# Editing a minibinder against KdsC

The target was 3-deoxy-D-manno-octulosonate 8-phosphate phosphatase KdsC, from Pseudomonadota.

Target sequence: MSDDTVLAAARGIRLMGFDVDGVMTDGTIWFGPDGDMMKGFNTLDGHGLKMLAGAGIEVIIISGRSSAAVRHRAQNLGITTTLLGVEDKREAMREIAAGRGIDMAQCGYMGDDIVDLPVLRACGFSAAPANAHFFVRQHVAWVGEADGGRGAVREVCEYLLDARGALDAMLQDCLR

Starting binder: MSDDFTPRERRIFDAAWYLRRAVAALEAGDPERALELLRNHEEVTDDLPDYREAGRVLARRARQ

Co-folded model of the target and the binder:
């Protein structure tokens, strides 16, 4: 897609979904004797997600893994719709969009691995971190310069805000 | 008509999503999958007691 086409798609997004592992995290999963124990989240990403929600873009999580750490982080960020243990992310996104009365062209998703390609290709705006699988990077509209868990989520949040003309005002408000 | 759902309406949507998928998993003979989905249902229905009870009923059947 051209840069102008990507900007137009980004401007139209009303709902932005995120994968967790390899997007909100660096892809490391810490296992203990009772299973998946901890995940490392990035604080700059967290603030970016709050800015995005504050601009009226609904933020959601769709993940193939169930994790208490993810649910706690979502609660911490005020993210209400968190669909965990999802086998078919494309169908889950379609159901969310239908329930909100919006088109898939108004939905975005950020993912990092080939299992995310069906939902990435179905959304009007698709994004990946810099360290996403190479095939995913070739098939999304937007690829960040930062890695998953290292600011890539913040970067796409600012891209979406900038596409809507909202980023500069938000930054200037922080100087007052 | 509002363009946005309230946080409560979104939790109700999520609860229904998990419940439908848990029923489908039980019908497919996969109670371990159903219990995973019902655990997520319980988390989203913490403050929705009527919806929470439906999940508890299905979890009891999945464990049998």
């Amino acid at each position: 897609m051209s840069d102008d086409t990507v900007l137009a798609a980004a401007r139209g997004i009303r709902l932005m979904g995120f994968d967790v592992d390899g997007v909100m995290t660096d892809g490391t999963i810490w296992f203990g004797p009772d299973g998946d124990m901890m995940k490392g989240f990035n604080t700059l990403d967290g603030h970016g997600l709050k800015m995005l929600a504050g601009a009226g873009i609904e933020v959601i999580i769709i993940s193939g893994r169930s994790s208490a750490a993810v649910r706690h982080r979502a609660q911490n960020l005020g993210i209400t719709t968190t669909l965990l243990g999802v086998e078919d992310k494309r169908e889950a996104m379609r159901e969310i969009a239908a329930g909100r009365g919006i088109d898939m062209a108004q939905c975005g998703y950020m993912g990092d691995d080939i299992v995310d390609l069906p939902v990435l290709r179905a959304c009007g705006f698709s994004a990946a971190p810099a360290n996403a699988h190479f095939f995913v990077r070739q098939h999304v509209a937007w690829v960040g310069e930062a890695d998953g868990g290292r600011g890539a989520v913040r970067e796409v949040c600012e891209y979406l805000l900038d596409a809507r003309g909202a980023l500069d005002a938000m930054l200037q408000d922080c100087l007052r | 008509m509002s363009d946005d759902f309230t946080p409560r309406e979104r939790r109700i949507f999520d609860a229904a999503w998990y419940l439908r998928r848990a029923v489908a998993a039980l019908e497919a003979g996969d109670p371990e999958r159903a219990l995973e989905l019902l655990r997520n249902h319980e988390e989203v229905t913490d403050d929705l007691p009527d919806y929470r009870e439906a999940g508890r009923v299905l979890a009891r059947r999945a464990r049998q």

Every structure and binding change described here was computed, not measured.

## N40G

The first mutant removed the side chain of N40, in binder helix 2. The starting design had no reliable placement on the target, so its contacts were unknown. N40G was predicted to render the binder less potent at binding. The mutant could not be placed either, and the start remained the current lead.

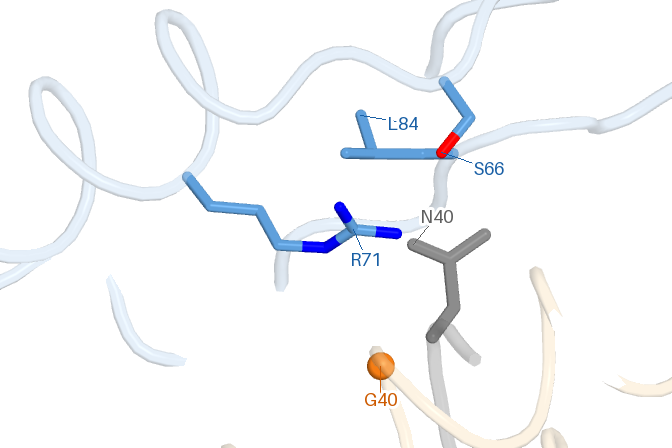
N40G near target S66, R71 and L84, with the old side chain gray, the new residue orange and target residues blue. Each close-up shows one of several predicted models, with close polar atoms joined by dashes; the text follows the consensus of the predictions, so the two can differ.

## E43S

Serine replaced E43, a helix 2 glutamate with unknown partners. There was reason to expect weaker binding. The docking stayed uncertain, so no contact explained the result.

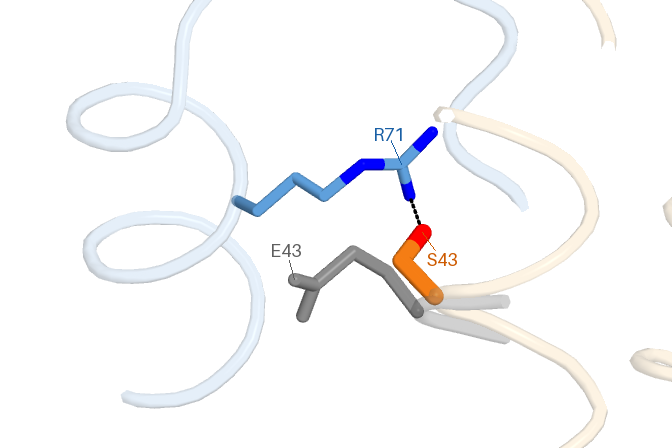
E43S beside target R71.

## R33M

R33M exchanged a positive charge early in helix 2, also without known partners, for a flexible hydrophobic chain. The computed verdict was a loss, again with no dependable complex to interpret.

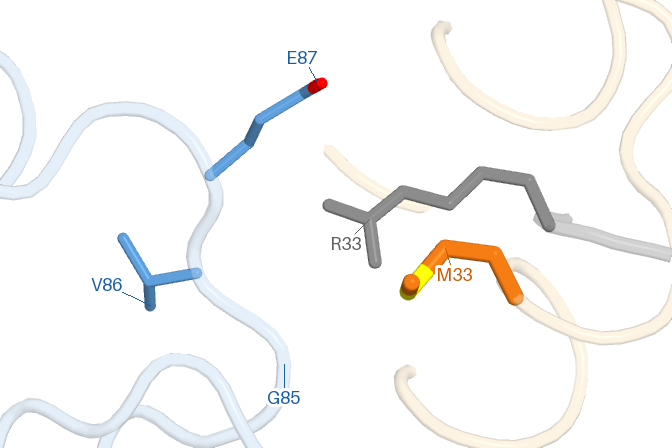
R33M near target G85, V86 and E87.

## E36Q and E43I

This mutant neutralized two helix 2 glutamates whose contacts were undefined. The pair was predicted to weaken binding. The binder still had no settled position, and neither edit could be blamed separately.

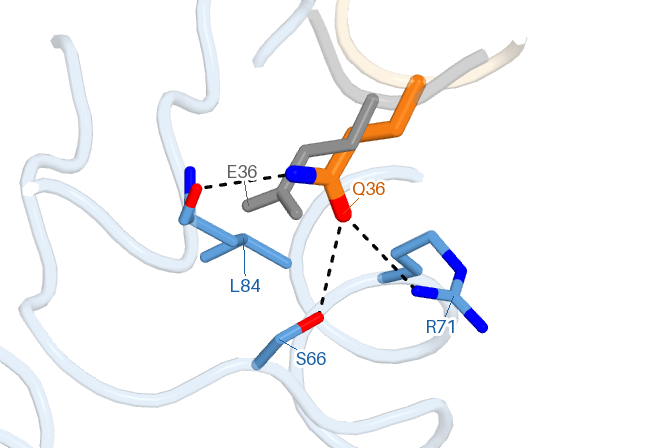
E36Q near target S66, R71 and L84, with the old binder laid onto the new pose.

## F5L

Leucine replaced F5, in the loop before binder helix 1, where no contacts could yet be assigned. In the predictions, this mutant behaved as a greatly improved binder, and it became the current lead. The complex was now well defined, with L5 resting against target R100. Leucine may have fitted the arginine's aliphatic stem better than a rigid ring did.

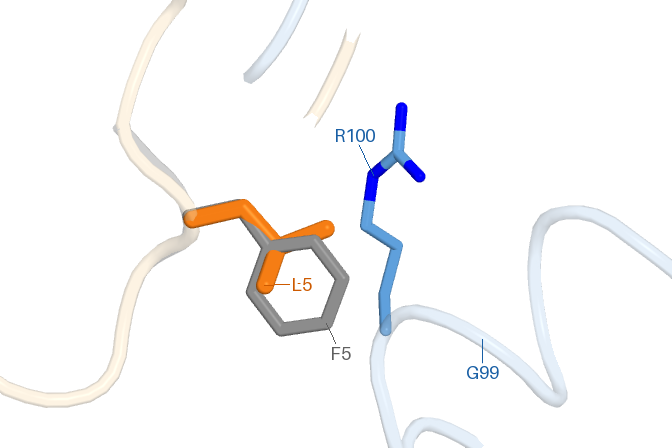
F5L beside target G99 and R100.

## N40Q

In the current lead, N40 hydrogen-bonded to target S66 and R71; N40Q lengthened it by one methylene. Owing to this edit, the modelled complex weakened sharply. The binder lost its defined placement, suggesting that the amide's reach mattered as well as its chemistry.

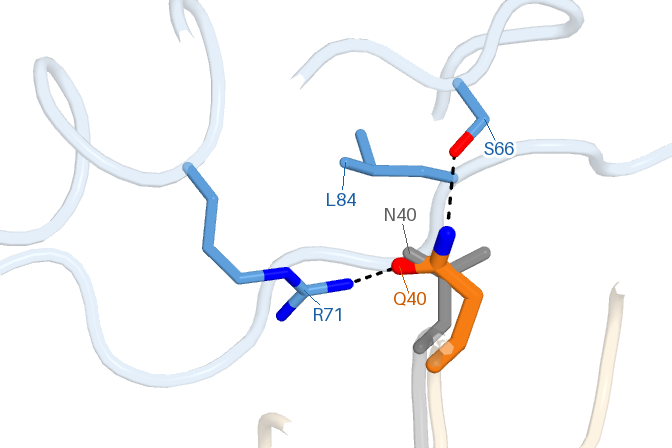
N40Q near target S66, R71 and L84.

## R10K

Lysine replaced R10 of helix 1, which lay against target E58 and T80, formed a salt bridge with E58 and sat close to the positive target R100. R10K was predicted to make the binder more potent at binding and was carried forward. K10 kept the E58 and T80 contacts, salt bridge included, and packed against R100 without the close approach of like charges. Reduced repulsion was the likely benefit.

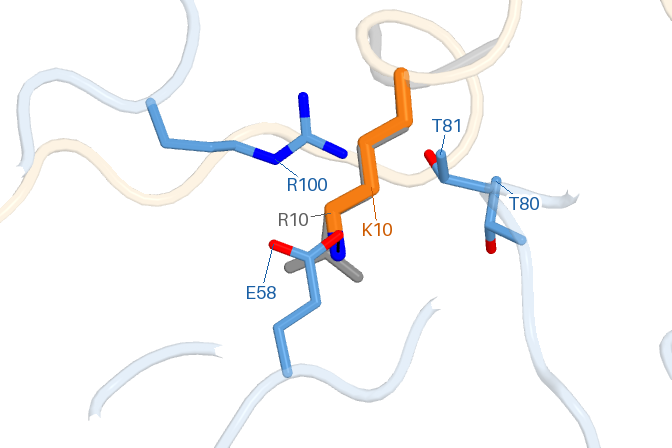
R10K among target E58, T80, T81 and R100.

## K10Y and R33Y

Tyrosines replaced both K10 and R33. K10 paired with target E58, while R33 formed a salt bridge with target E87 and hydrogen-bonded to the backbone of target G85. There was reason to expect much weaker binding.

Y10 touched only target R100, which binder L5 no longer reached. Y33 kept the G85 bond and lay against E87, but both salt bridges were gone, and binder D30 now sat near the like-charged E87. Lost charge pairing probably contributed, though the edits were not separated.

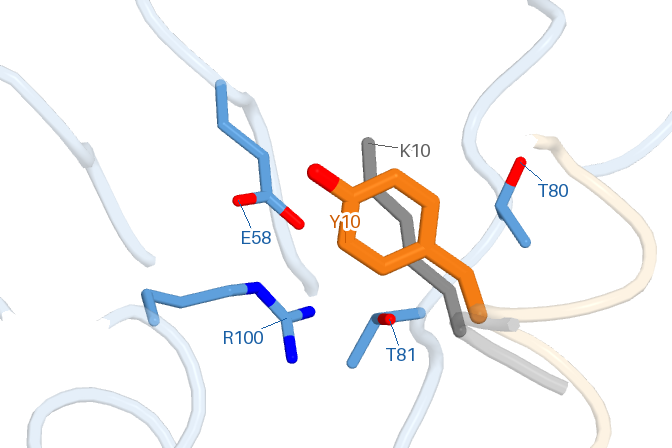
K10Y among target E58, T80, T81 and R100.

## L5F

L5F restored phenylalanine where leucine leaned on target R100, this time with K10 present. The computed verdict was a loss. F5 also packed against R100, so the contacts alone did not explain it, but the result agreed with the earlier preference for leucine.

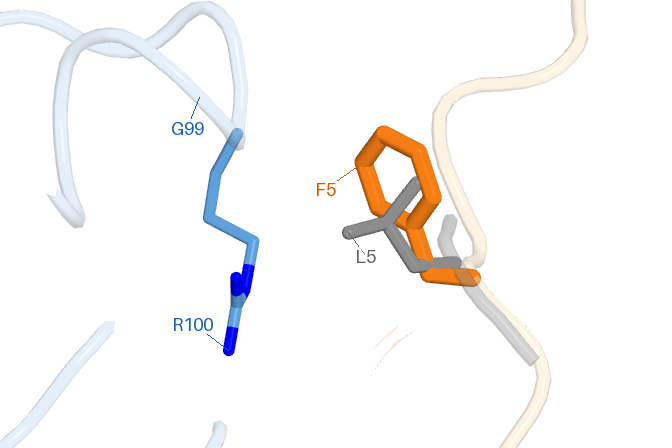
L5F beside target G99 and R100.

## N40Y

Tyrosine replaced the binder asparagine that bridged target S66 and R71. N40Y was predicted to weaken binding. The ring lay against target S66, L84 and G85 but made neither hydrogen bond. Bonds from binder Y18 to the target T82 backbone and from binder E36 to S66 also disappeared. The added packing apparently could not repay the disruption of this polar network.

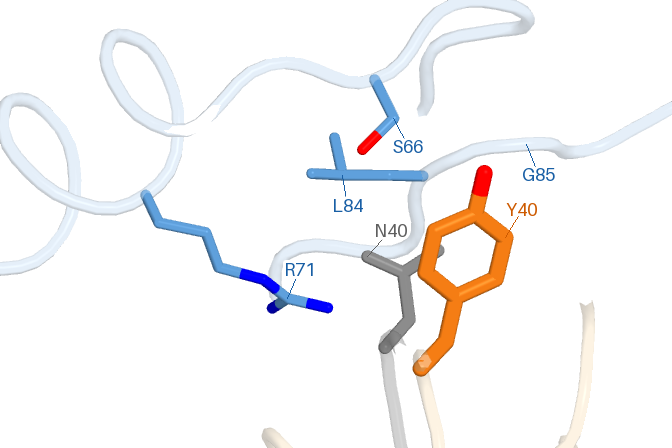
N40Y near target S66, R71, L84 and G85.

## K10Q and N40H

Glutamine replaced K10, the partner of target E58, and histidine replaced N40, the partner of target S66 and R71. The mutant was modelled as a poorer binder than the current lead. Q10 hydrogen-bonded to target E58 and T80 but formed no salt bridge, while H40 kept both hydrogen bonds and added packing against target S66 and L84. The missing charge or the bulkier ring could have been responsible.

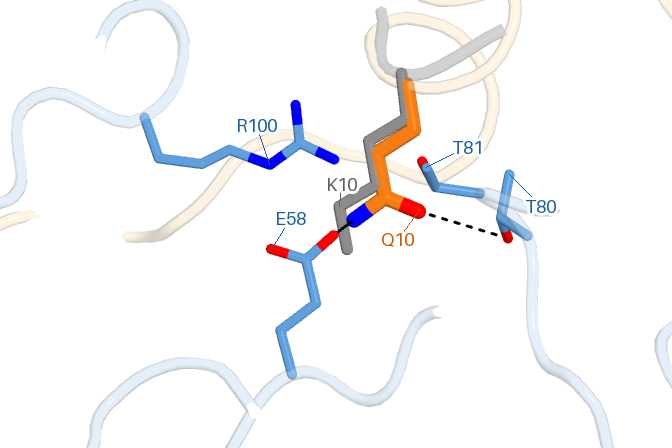
K10Q among target E58, T80, T81 and R100.

## D3S and R33K

Serine replaced loop residue D3, which only grazed target R100, and lysine replaced R33, which held target G85 and E87. With these edits the predicted complex strengthened, and both entered the current lead.

S3 made no lasting contact. K33 kept the G85 backbone bond and the packing against E87 but lost the salt bridge, and binder D30 came close to E87. These contacts did not explain the gain, and neither edit could claim it alone.

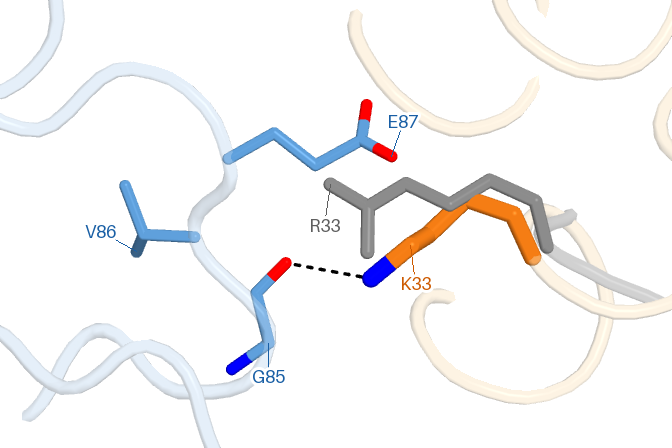
R33K near target G85, V86 and E87.

## W17R

Arginine replaced W17 of helix 1, whose indole lay against target L83, V86, A92 and E95 and hydrogen-bonded to E95. W17R was predicted to leave the binder far less potent at binding. No reliable docking survived. Although arginine could in principle pair with E95, it was probably a poor substitute for a broad ring on this largely nonpolar patch.

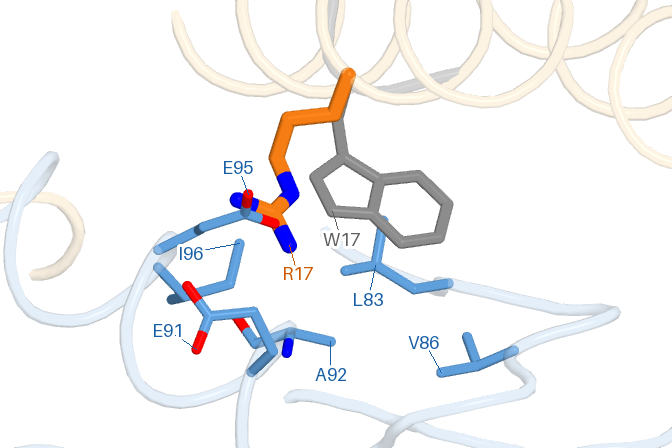
W17R, laid onto the earlier design's pose, near target L83, V86, A92 and E95.

## V44I

V44I added one carbon to a helix 2 residue that just brushed target R71. There was reason to expect stronger binding, and the mutant became the current lead. I44 still made only glancing contact with R71, and binder K10 stopped packing against target R100. The contacts offered no clear cause, though isoleucine's greater helix propensity may have helped.

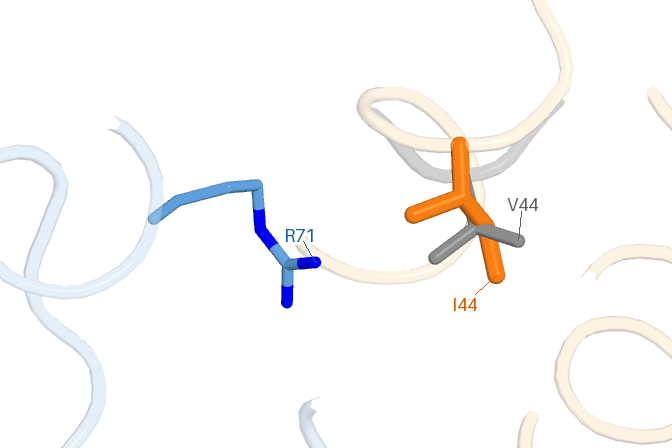
V44I beside target R71.

## L5F and L37D

Phenylalanine again replaced L5 against target R100, while aspartate replaced L37 of helix 2, which lightly touched target L84 and G85. The computed verdict was a large loss.

F5 still met R100, and D37 skimmed only G85. Binder R21 and K33 gained salt bridges to target E87, and R21 bonded to the G85 backbone. However, binder F13 lost its packing against target E95, as did binder D14 and Y18 against target L83. L5F alone had cost less in an earlier lead, so a charge at position 37 plausibly added to the damage.

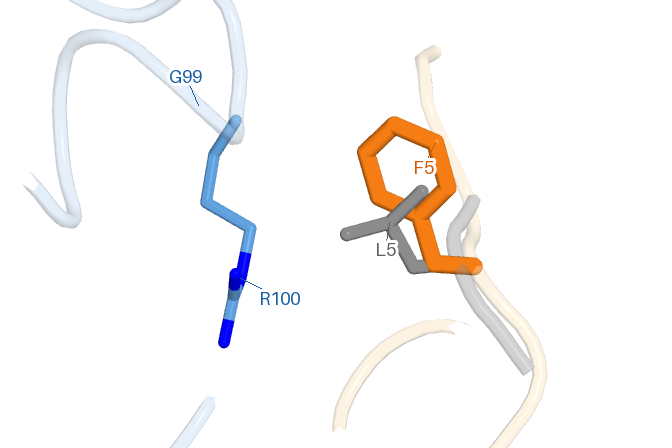
L5F near target G99 and R100.

## F13Q and Y18E

Glutamine and glutamate replaced two aromatics of helix 1. F13 had covered target E95, I96 and G99. Y18 had rested on target L83 and hydrogen-bonded to target R71 and the backbones of T82 and L84. The pair was predicted to weaken binding greatly. The binder could no longer be placed reliably, suggesting that at least one ring anchored it.

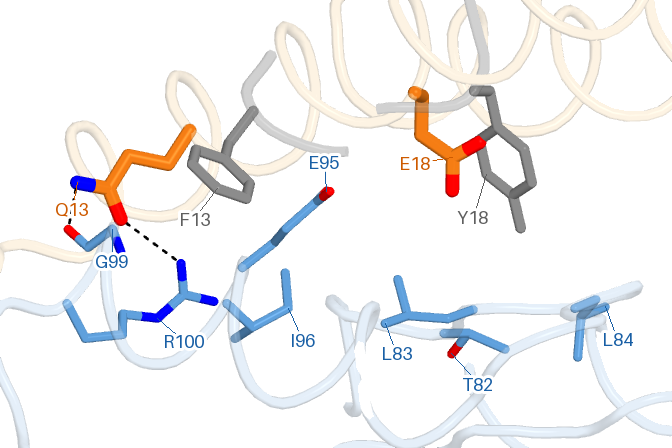
F13Q and Y18E near target T82, L83, L84, E95, I96 and G99.

## The resulting design

The best design carried D3S, F5L, R10K, R33K and V44I. It was predicted to bind far better than the start, through a well-defined interface.

Final binder: MSSDLTPREKRIFDAAWYLRRAVAALEAGDPEKALELLRNHEEITDDLPDYREAGRVLARRARQ

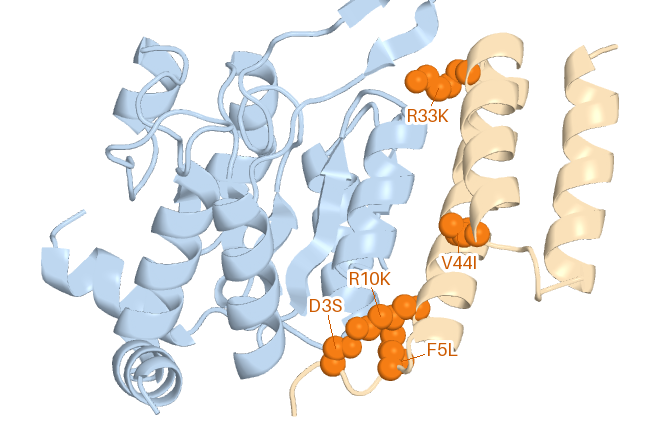
The final complex, with the target pale blue, the binder pale orange and side chains that differ from the start as orange spheres.

## What KdsC wanted from a binder

The predictions favored an aromatic face on binder helix 1: F13 against target E95, I96 and G99, W17 on the patch around target L83 and V86, and Y18 bonding to the target backbone and R71. Alongside them, binder D14 hydrogen-bonded to target T81. Leucine was preferred at binder position 5, against target R100, and lysine at 10, paired with target E58.

On helix 2, they favored a compact asparagine at 40 between target S66 and R71, flanked by binder E36 and E43. Lysine at 33, tested only together with S3, held the target G85 backbone, and isoleucine was preferred over valine at 44.

The predictions argued against resizing binder N40, restoring F5, or trading the aromatics for polar or charged side chains. Paired edits also cautioned against removing the positive charges at binder positions 10 and 33 or placing an acid at 37. Extra salt bridges did not ensure better predicted binding when packing was lost.